Mutating a minibinder against a TACK group nucleotidyl transferase domain protein

The target was a polymerase nucleotidyl transferase domain-containing protein from the TACK group, possibly a single domain of it: MSQPGIPTHGHLYLHTSTIAGMMKMLWESRWRLLSLLREKLKEILNGTSAWDLAEPLKSFLKSLIEELKPLKIIISASLAKRRFVRGLSDIDILIVVDHDVPRDKRFMLTSLDDVDVEVTVVSKKELEKALEESRGFYVEAIKYGAVILAPNTPAG

The starting design was a 93-residue minibinder: MKVTERQAEKLLRKLYRLIQKMPDFSKKDIIVFKDMLNDLIEALKIKDPEKIRKGLKEILEKYKDKFEDIELYKRIKEYVNKFIKKLKEKEKQ

Predicted structure:
């Protein structure tokens, strides 16, 4: 049991106050995830003509996160490059999962207001293969995309 | 008209990128896709939005049973139909 702050005793065991602390940490982690998602989307969209889509996009992404339990979500390059043009540009989302994805679930096309939203879902293995093959969409997403969800280091 | 040209370029770019997004197409489907793209390019050169829409619908019908991968055709159809819808909306303005 690694409980920081009490190294002189060395051997802390879990008890009821530690269980309460773990519950608070889980609650704070969930709150932190939702806050980070909101702030990251604002950061990406701020200064673009799509700034008003932050809340709809957050809601859409929240539903995808719950359904897919992704390892990573990347919003692709036109937003990250600040070259987004309302009415012409799309929002491209790359979702990486740790399981096989059926072919009919790999691509989704939807809209938020007048902006097309394209979602591509791949396994970690499929992403690695696509990068080895230098497939342009994936190379651009990794190189220039904005990561809005990634595995976190445990909060110690 | 200039907006229509930009939207046509966007459609073609989206279709090209679709091959990059969806792996594991057969050689036959790649050939069919290239043929369909060529037909789409020619239809999009026409300046009359009504003739563009009619040509695009004819192309969708021409290729509806040519693909082994029905998901590829389905996605192409979704993109083309969205473009057709945008053309109709602009005519009413």

The target site combined an acidic patch (D90, D92, D116, E118), hydrophobic strand residues (F107, L109) and exposed backbone from R135 to Y138. Binder helix 1 presented K10, K14 and K21 to the acids, while helix 4 lay against the hydrophobic residues. All structures and outcomes described here were computed rather than measured.

Variant 1. The binder mutations L18→E and K21→G together decreased predicted affinity sharply. K21 had formed salt bridges with target D92 and E118 and rested against F107 and F137, whereas binder L18 had only grazed F107. The variant could not be placed reliably. Removing a lysine and adding an acid near an acidic surface could both have hurt.

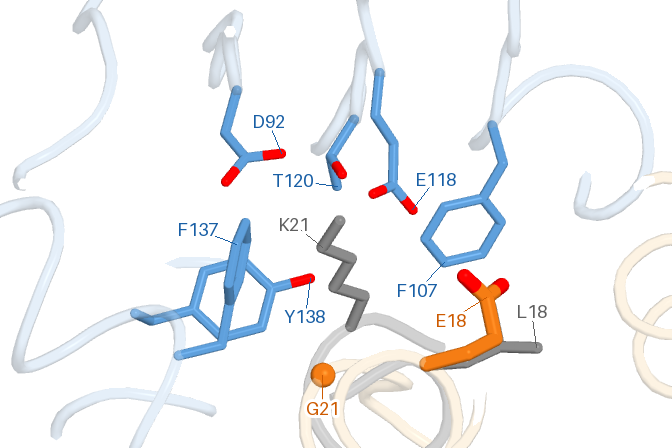
Binder K21→G and L18→E, with old side chains in gray, new ones in orange and target D92, F107, E118, T120, F137 and Y138 in blue. Only one of the repeated predictions is pictured each time, with dashes for its possible hydrogen bonds; the text follows the consensus of the predictions, so the two can differ.

Variant 2. With M22→A, predicted affinity decreased. The methionine had only brushed target R103 and R135. Alanine lay against target F107 and made a backbone hydrogen bond to R135, but losses elsewhere included the salt bridge from binder D24 to target K129. The shorter side chain may have let the adjoining loop settle less favorably.

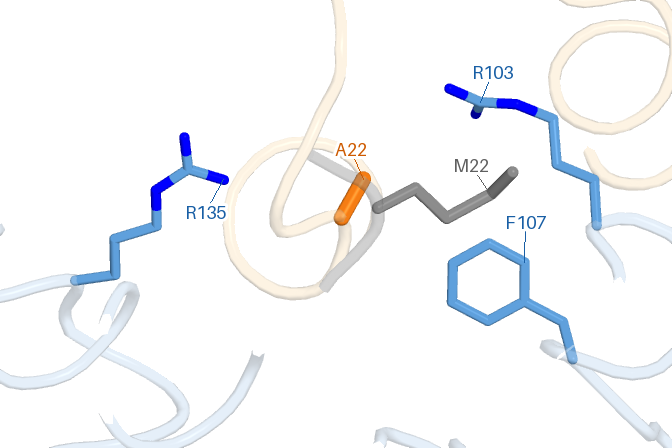
Binder M22→A with target R103, F107 and R135.

Variant 3. Pairing K14→H with I19→Y lowered predicted affinity. Binder K14 had formed salt bridges with target D90, D116 and E118; histidine, usually uncharged, offered hydrogen bonds to D90 and E118 instead. Binder position 19 kept its backbone bond to target R135. The lost charge was a plausible cause, although neither mutation was tried alone.

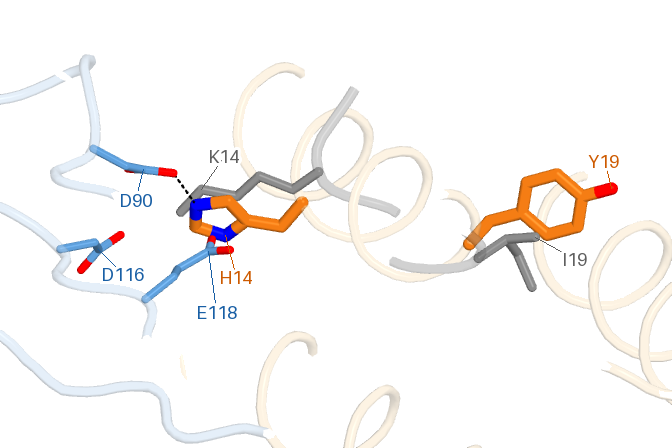
Binder K14→H and I19→Y with target D90, D116 and E118.

Variant 4. F25→I left predicted affinity about the same. Both side chains at this binder loop position only skimmed target R103, suggesting that the aromatic ring had contributed little to the interface.

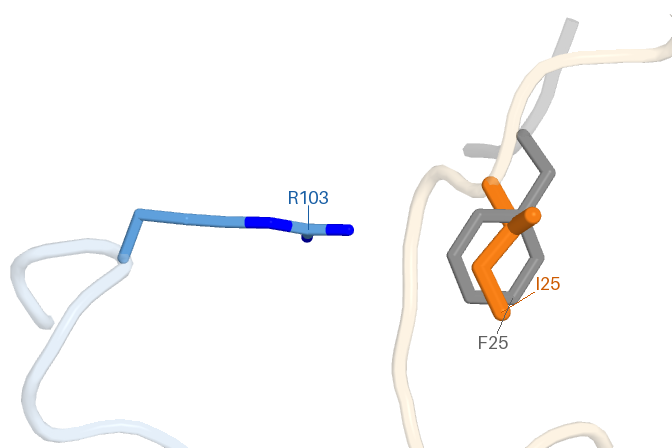
Binder F25→I with target R103.

Variant 5. F25→L also made no appreciable difference to predicted affinity. Leucine stayed at the fringe of target R103, as isoleucine had. The position appeared to tolerate several hydrophobic shapes, and F25 was kept.

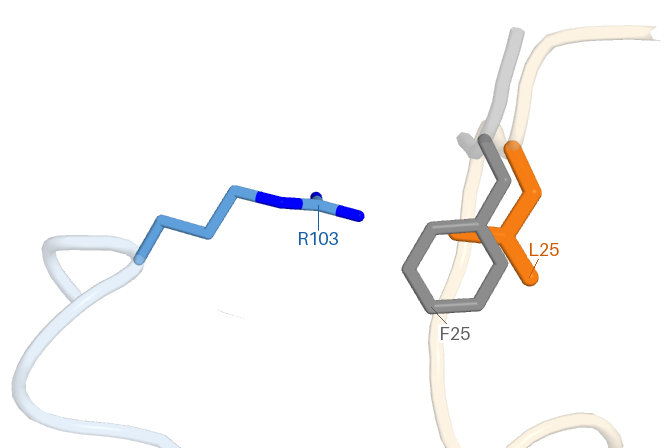
Binder F25→L with target R103.

Variant 6. Q7→E and K21→I together decreased predicted affinity. Binder position 7 lost its hydrogen bond to the backbone of target G87. Isoleucine at 21 nestled against target T120 and F137 and kept the backbone bond to Y138, but could not form salt bridges. Binder R17 took up target D92 and E118 instead, apparently without making good the combined losses.

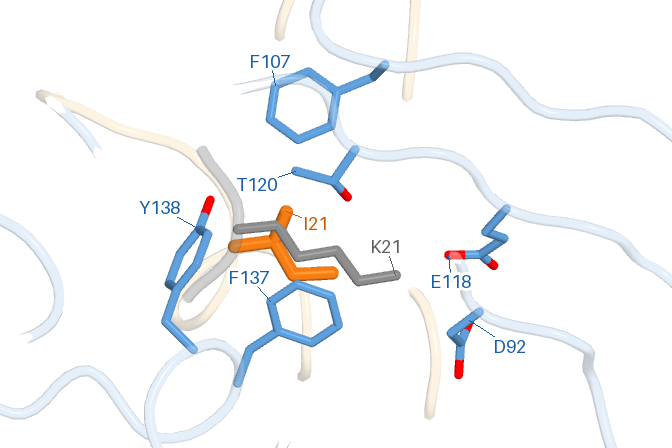
Binder K21→I with target D92, F107, E118, T120, F137 and Y138.

Variant 7. Combining M22→R with D69→L brought a large decrease in predicted affinity. Binder D69, in a loop, had formed a salt bridge with target R103, and binder M22 had sat near that same arginine. No dependable binding mode emerged, but removing an acid and adding a positive charge there may have turned attraction into repulsion.

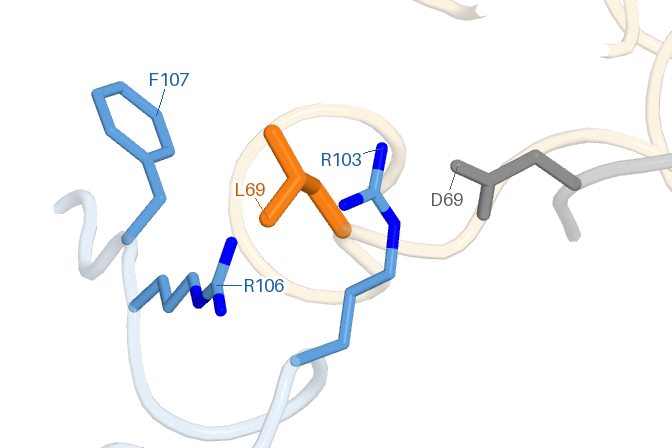
Binder D69→L, with the variant laid onto the earlier design's pose, beside target R103, R106 and F107.

Variant 8. After E78→F, predicted affinity decreased. On helix 4, phenylalanine pressed against target L109, which the glutamate had scarcely reached. However, binder K82 lost its own contact with L109, and binder K86 lost its salt bridge to target D116. The new hydrophobic contact seemingly cost more than it supplied.

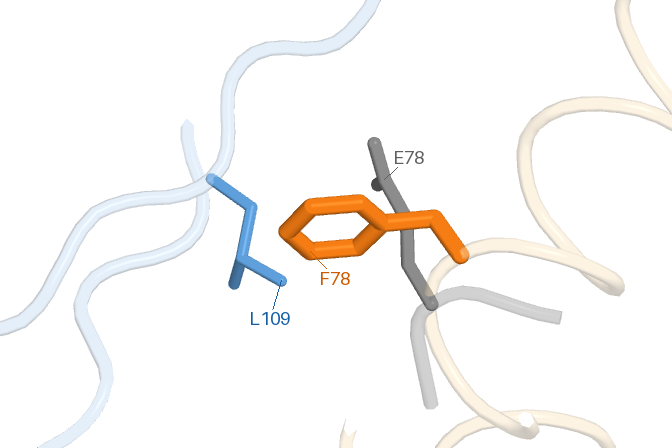
Binder E78→F with target L109.

Variant 9. K21→Y, made alone, decreased predicted affinity steeply. No trustworthy complex was modelled, but the result isolated the importance of binder K21. Lysine probably suited this spot because its slender chain could lie along target F137 while its charged tip reached D92 and E118, a combination that tyrosine could not offer.

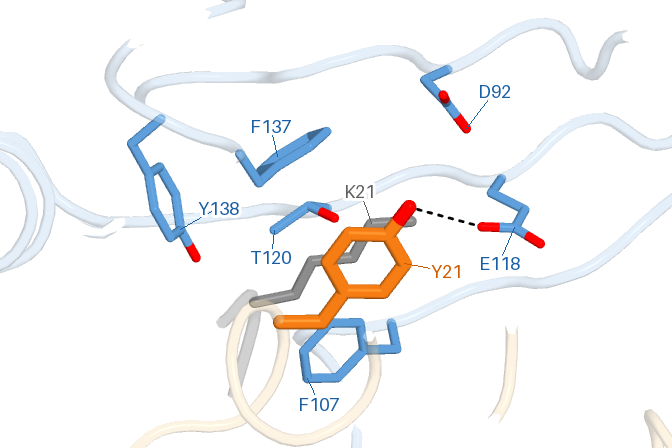
Binder K21→Y with target D92, F107, E118, T120, F137 and Y138.

Variant 10. With Q7→R and K82→R, predicted affinity held roughly steady. Binder position 7 let go of target G87. Arginine at 82 preserved the lysine's contacts with target L109, S111 and D116, though not its hydrogen bond to the T110 backbone. Neither lost bond seemed essential, and neither mutation was carried forward.

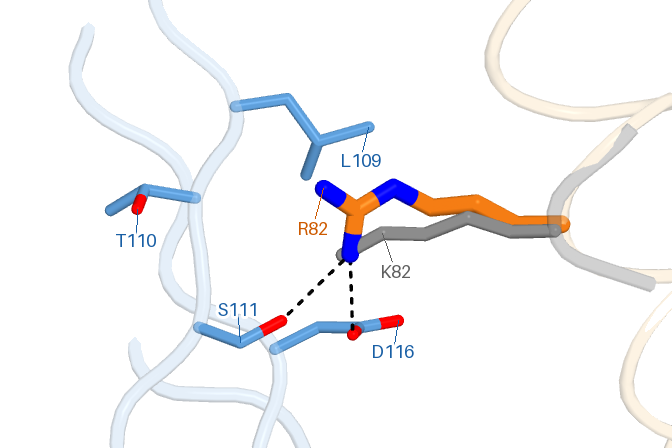
Binder K82→R with target L109, T110, S111 and D116.

Variant 11. K10→M together with K21→W greatly decreased predicted affinity. Binder K10 had touched target L88 and formed a salt bridge with D90, so both mutations stripped charge from the face meeting the acidic patch. The binder's placement became uncertain. Given variant 9, replacing K21 might have been enough, leaving the effect of K10→M unknown.

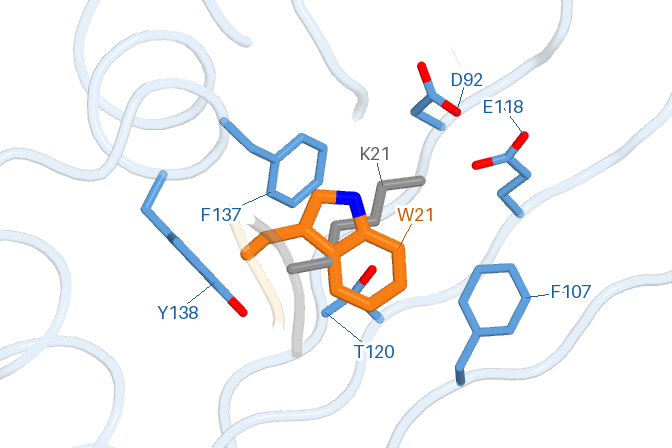
Binder K21→W with target D92, F107, E118, T120, F137 and Y138.

Variant 12. D24→E left predicted affinity essentially unchanged. Either acid in this binder loop formed a salt bridge with target K129, so the extra length appeared unimportant. The starting sequence remained the best design so far.

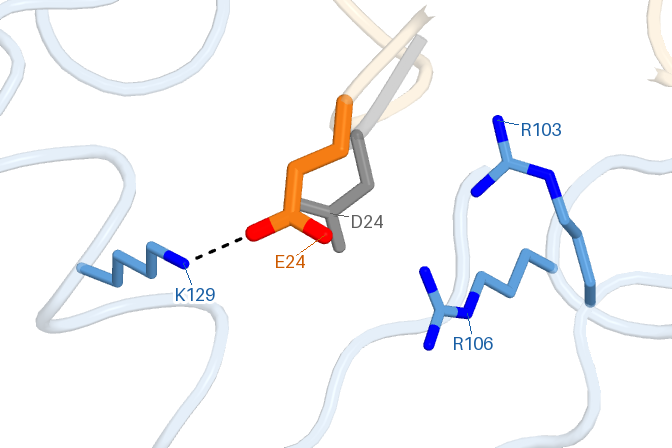
Binder D24→E with target R103, R106 and K129.

Variant 13. K82→F increased predicted affinity. The lysine on helix 4 had touched target L109, hydrogen-bonded to T110 and S111, and paired with D116. Phenylalanine gave up the polar bonds and lay across L109, T110 and D116. Helix 1 contacts shifted too: binder K10 gained a salt bridge to target D116, while binder K14 and K21 lost theirs to target E118 and D92, respectively. A broad ring may have covered this strand surface better than flexible lysine or arginine. This became the best design so far.

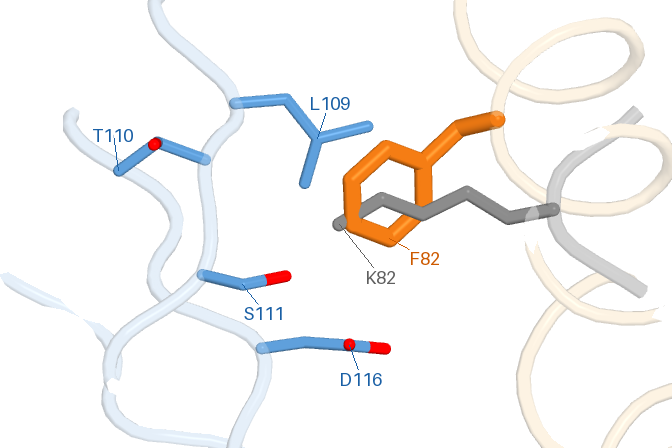
Binder K82→F with target L109, T110, S111 and D116.

Variant 14. Adding Q20→D and P23→G to the F82 design increased predicted affinity. Binder Q20 had lain against target G136 and F137, hydrogen-bonding to the F137 backbone. Aspartate kept that bond, added another to the G136 backbone and bonded to R135 through its own backbone. Binder P23 had only grazed target R103 in the F82 design, whereas glycine made a backbone hydrogen bond to it. Binder K14 and K21 also regained their lost salt bridges. A more flexible loop and a shorter side chain may have seated the end of helix 1 more snugly, though their separate effects were unknown. Both mutations were kept.

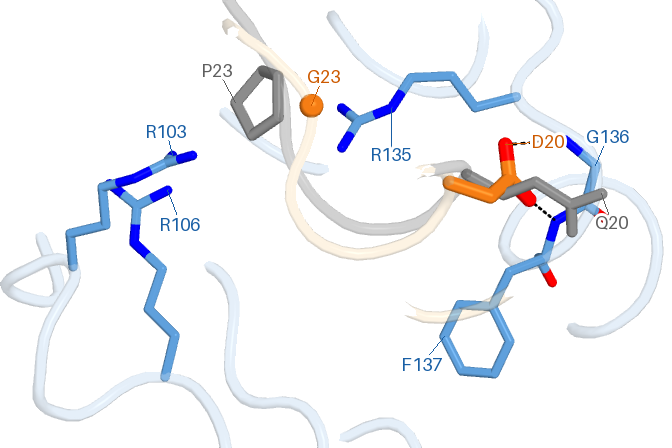
Binder Q20→D and P23→G with target R103, R106, R135, G136 and F137.

Variant 15. R6→K and G55→A gave about the same predicted affinity as the best design so far. Lysine leaned on target L88 as arginine had, and binder position 55, on helix 3, made no lasting target contact in either form. Neither mutation was retained.

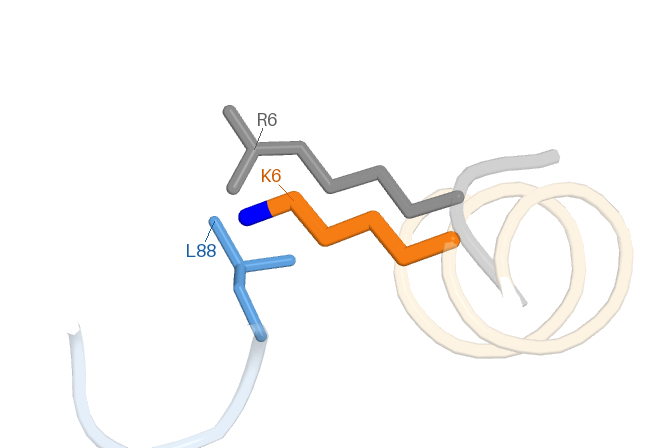
Binder R6→K with target L88.

The best design overall was variant 14, carrying Q20→D, P23→G and K82→F, with a confidently modelled interface and a large increase in predicted affinity over the start.

Its sequence was: MKVTERQAEKLLRKLYRLIDKMGDFSKKDIIVFKDMLNDLIEALKIKDPEKIRKGLKEILEKYKDKFEDIELYKRIKEYVNFFIKKLKEKEKQ

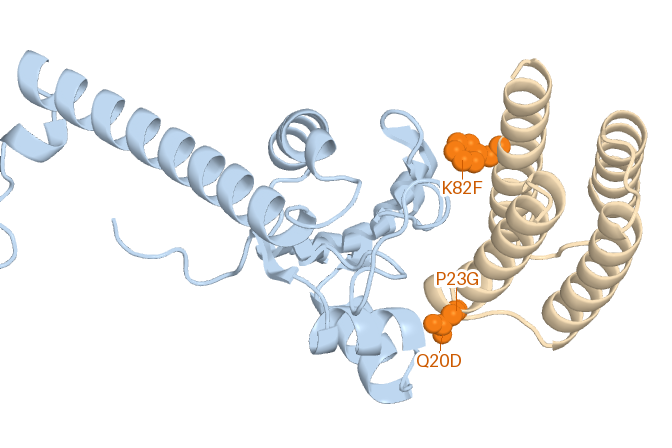
The whole final complex, with the target in pale blue, the binder in pale orange and side chains that differ from the start as orange spheres.

For this target, the predictions favored positive side chains at binder positions 10, 14 and 21, facing the acidic patch. The evidence was strongest for K21, since every variant replacing it fared worse. They also favored phenylalanine at binder position 82 over target L109 and T110, and binder D20 paired with G23, hydrogen-bonding to target R135 through F137 and to R103. Supporting salt bridges ran from binder D24, D69 and K86 to target K129, R103 and D116, respectively. Binder positions 6, 24 and 25 tolerated chemically similar replacements.

The predictions argued against shortening binder M22 to alanine, putting phenylalanine at position 78, or combining M22→R with D69→L beside target R103. Above all, they argued against trading K21 for an uncharged aromatic ring, even though that kind of exchange helped at position 82.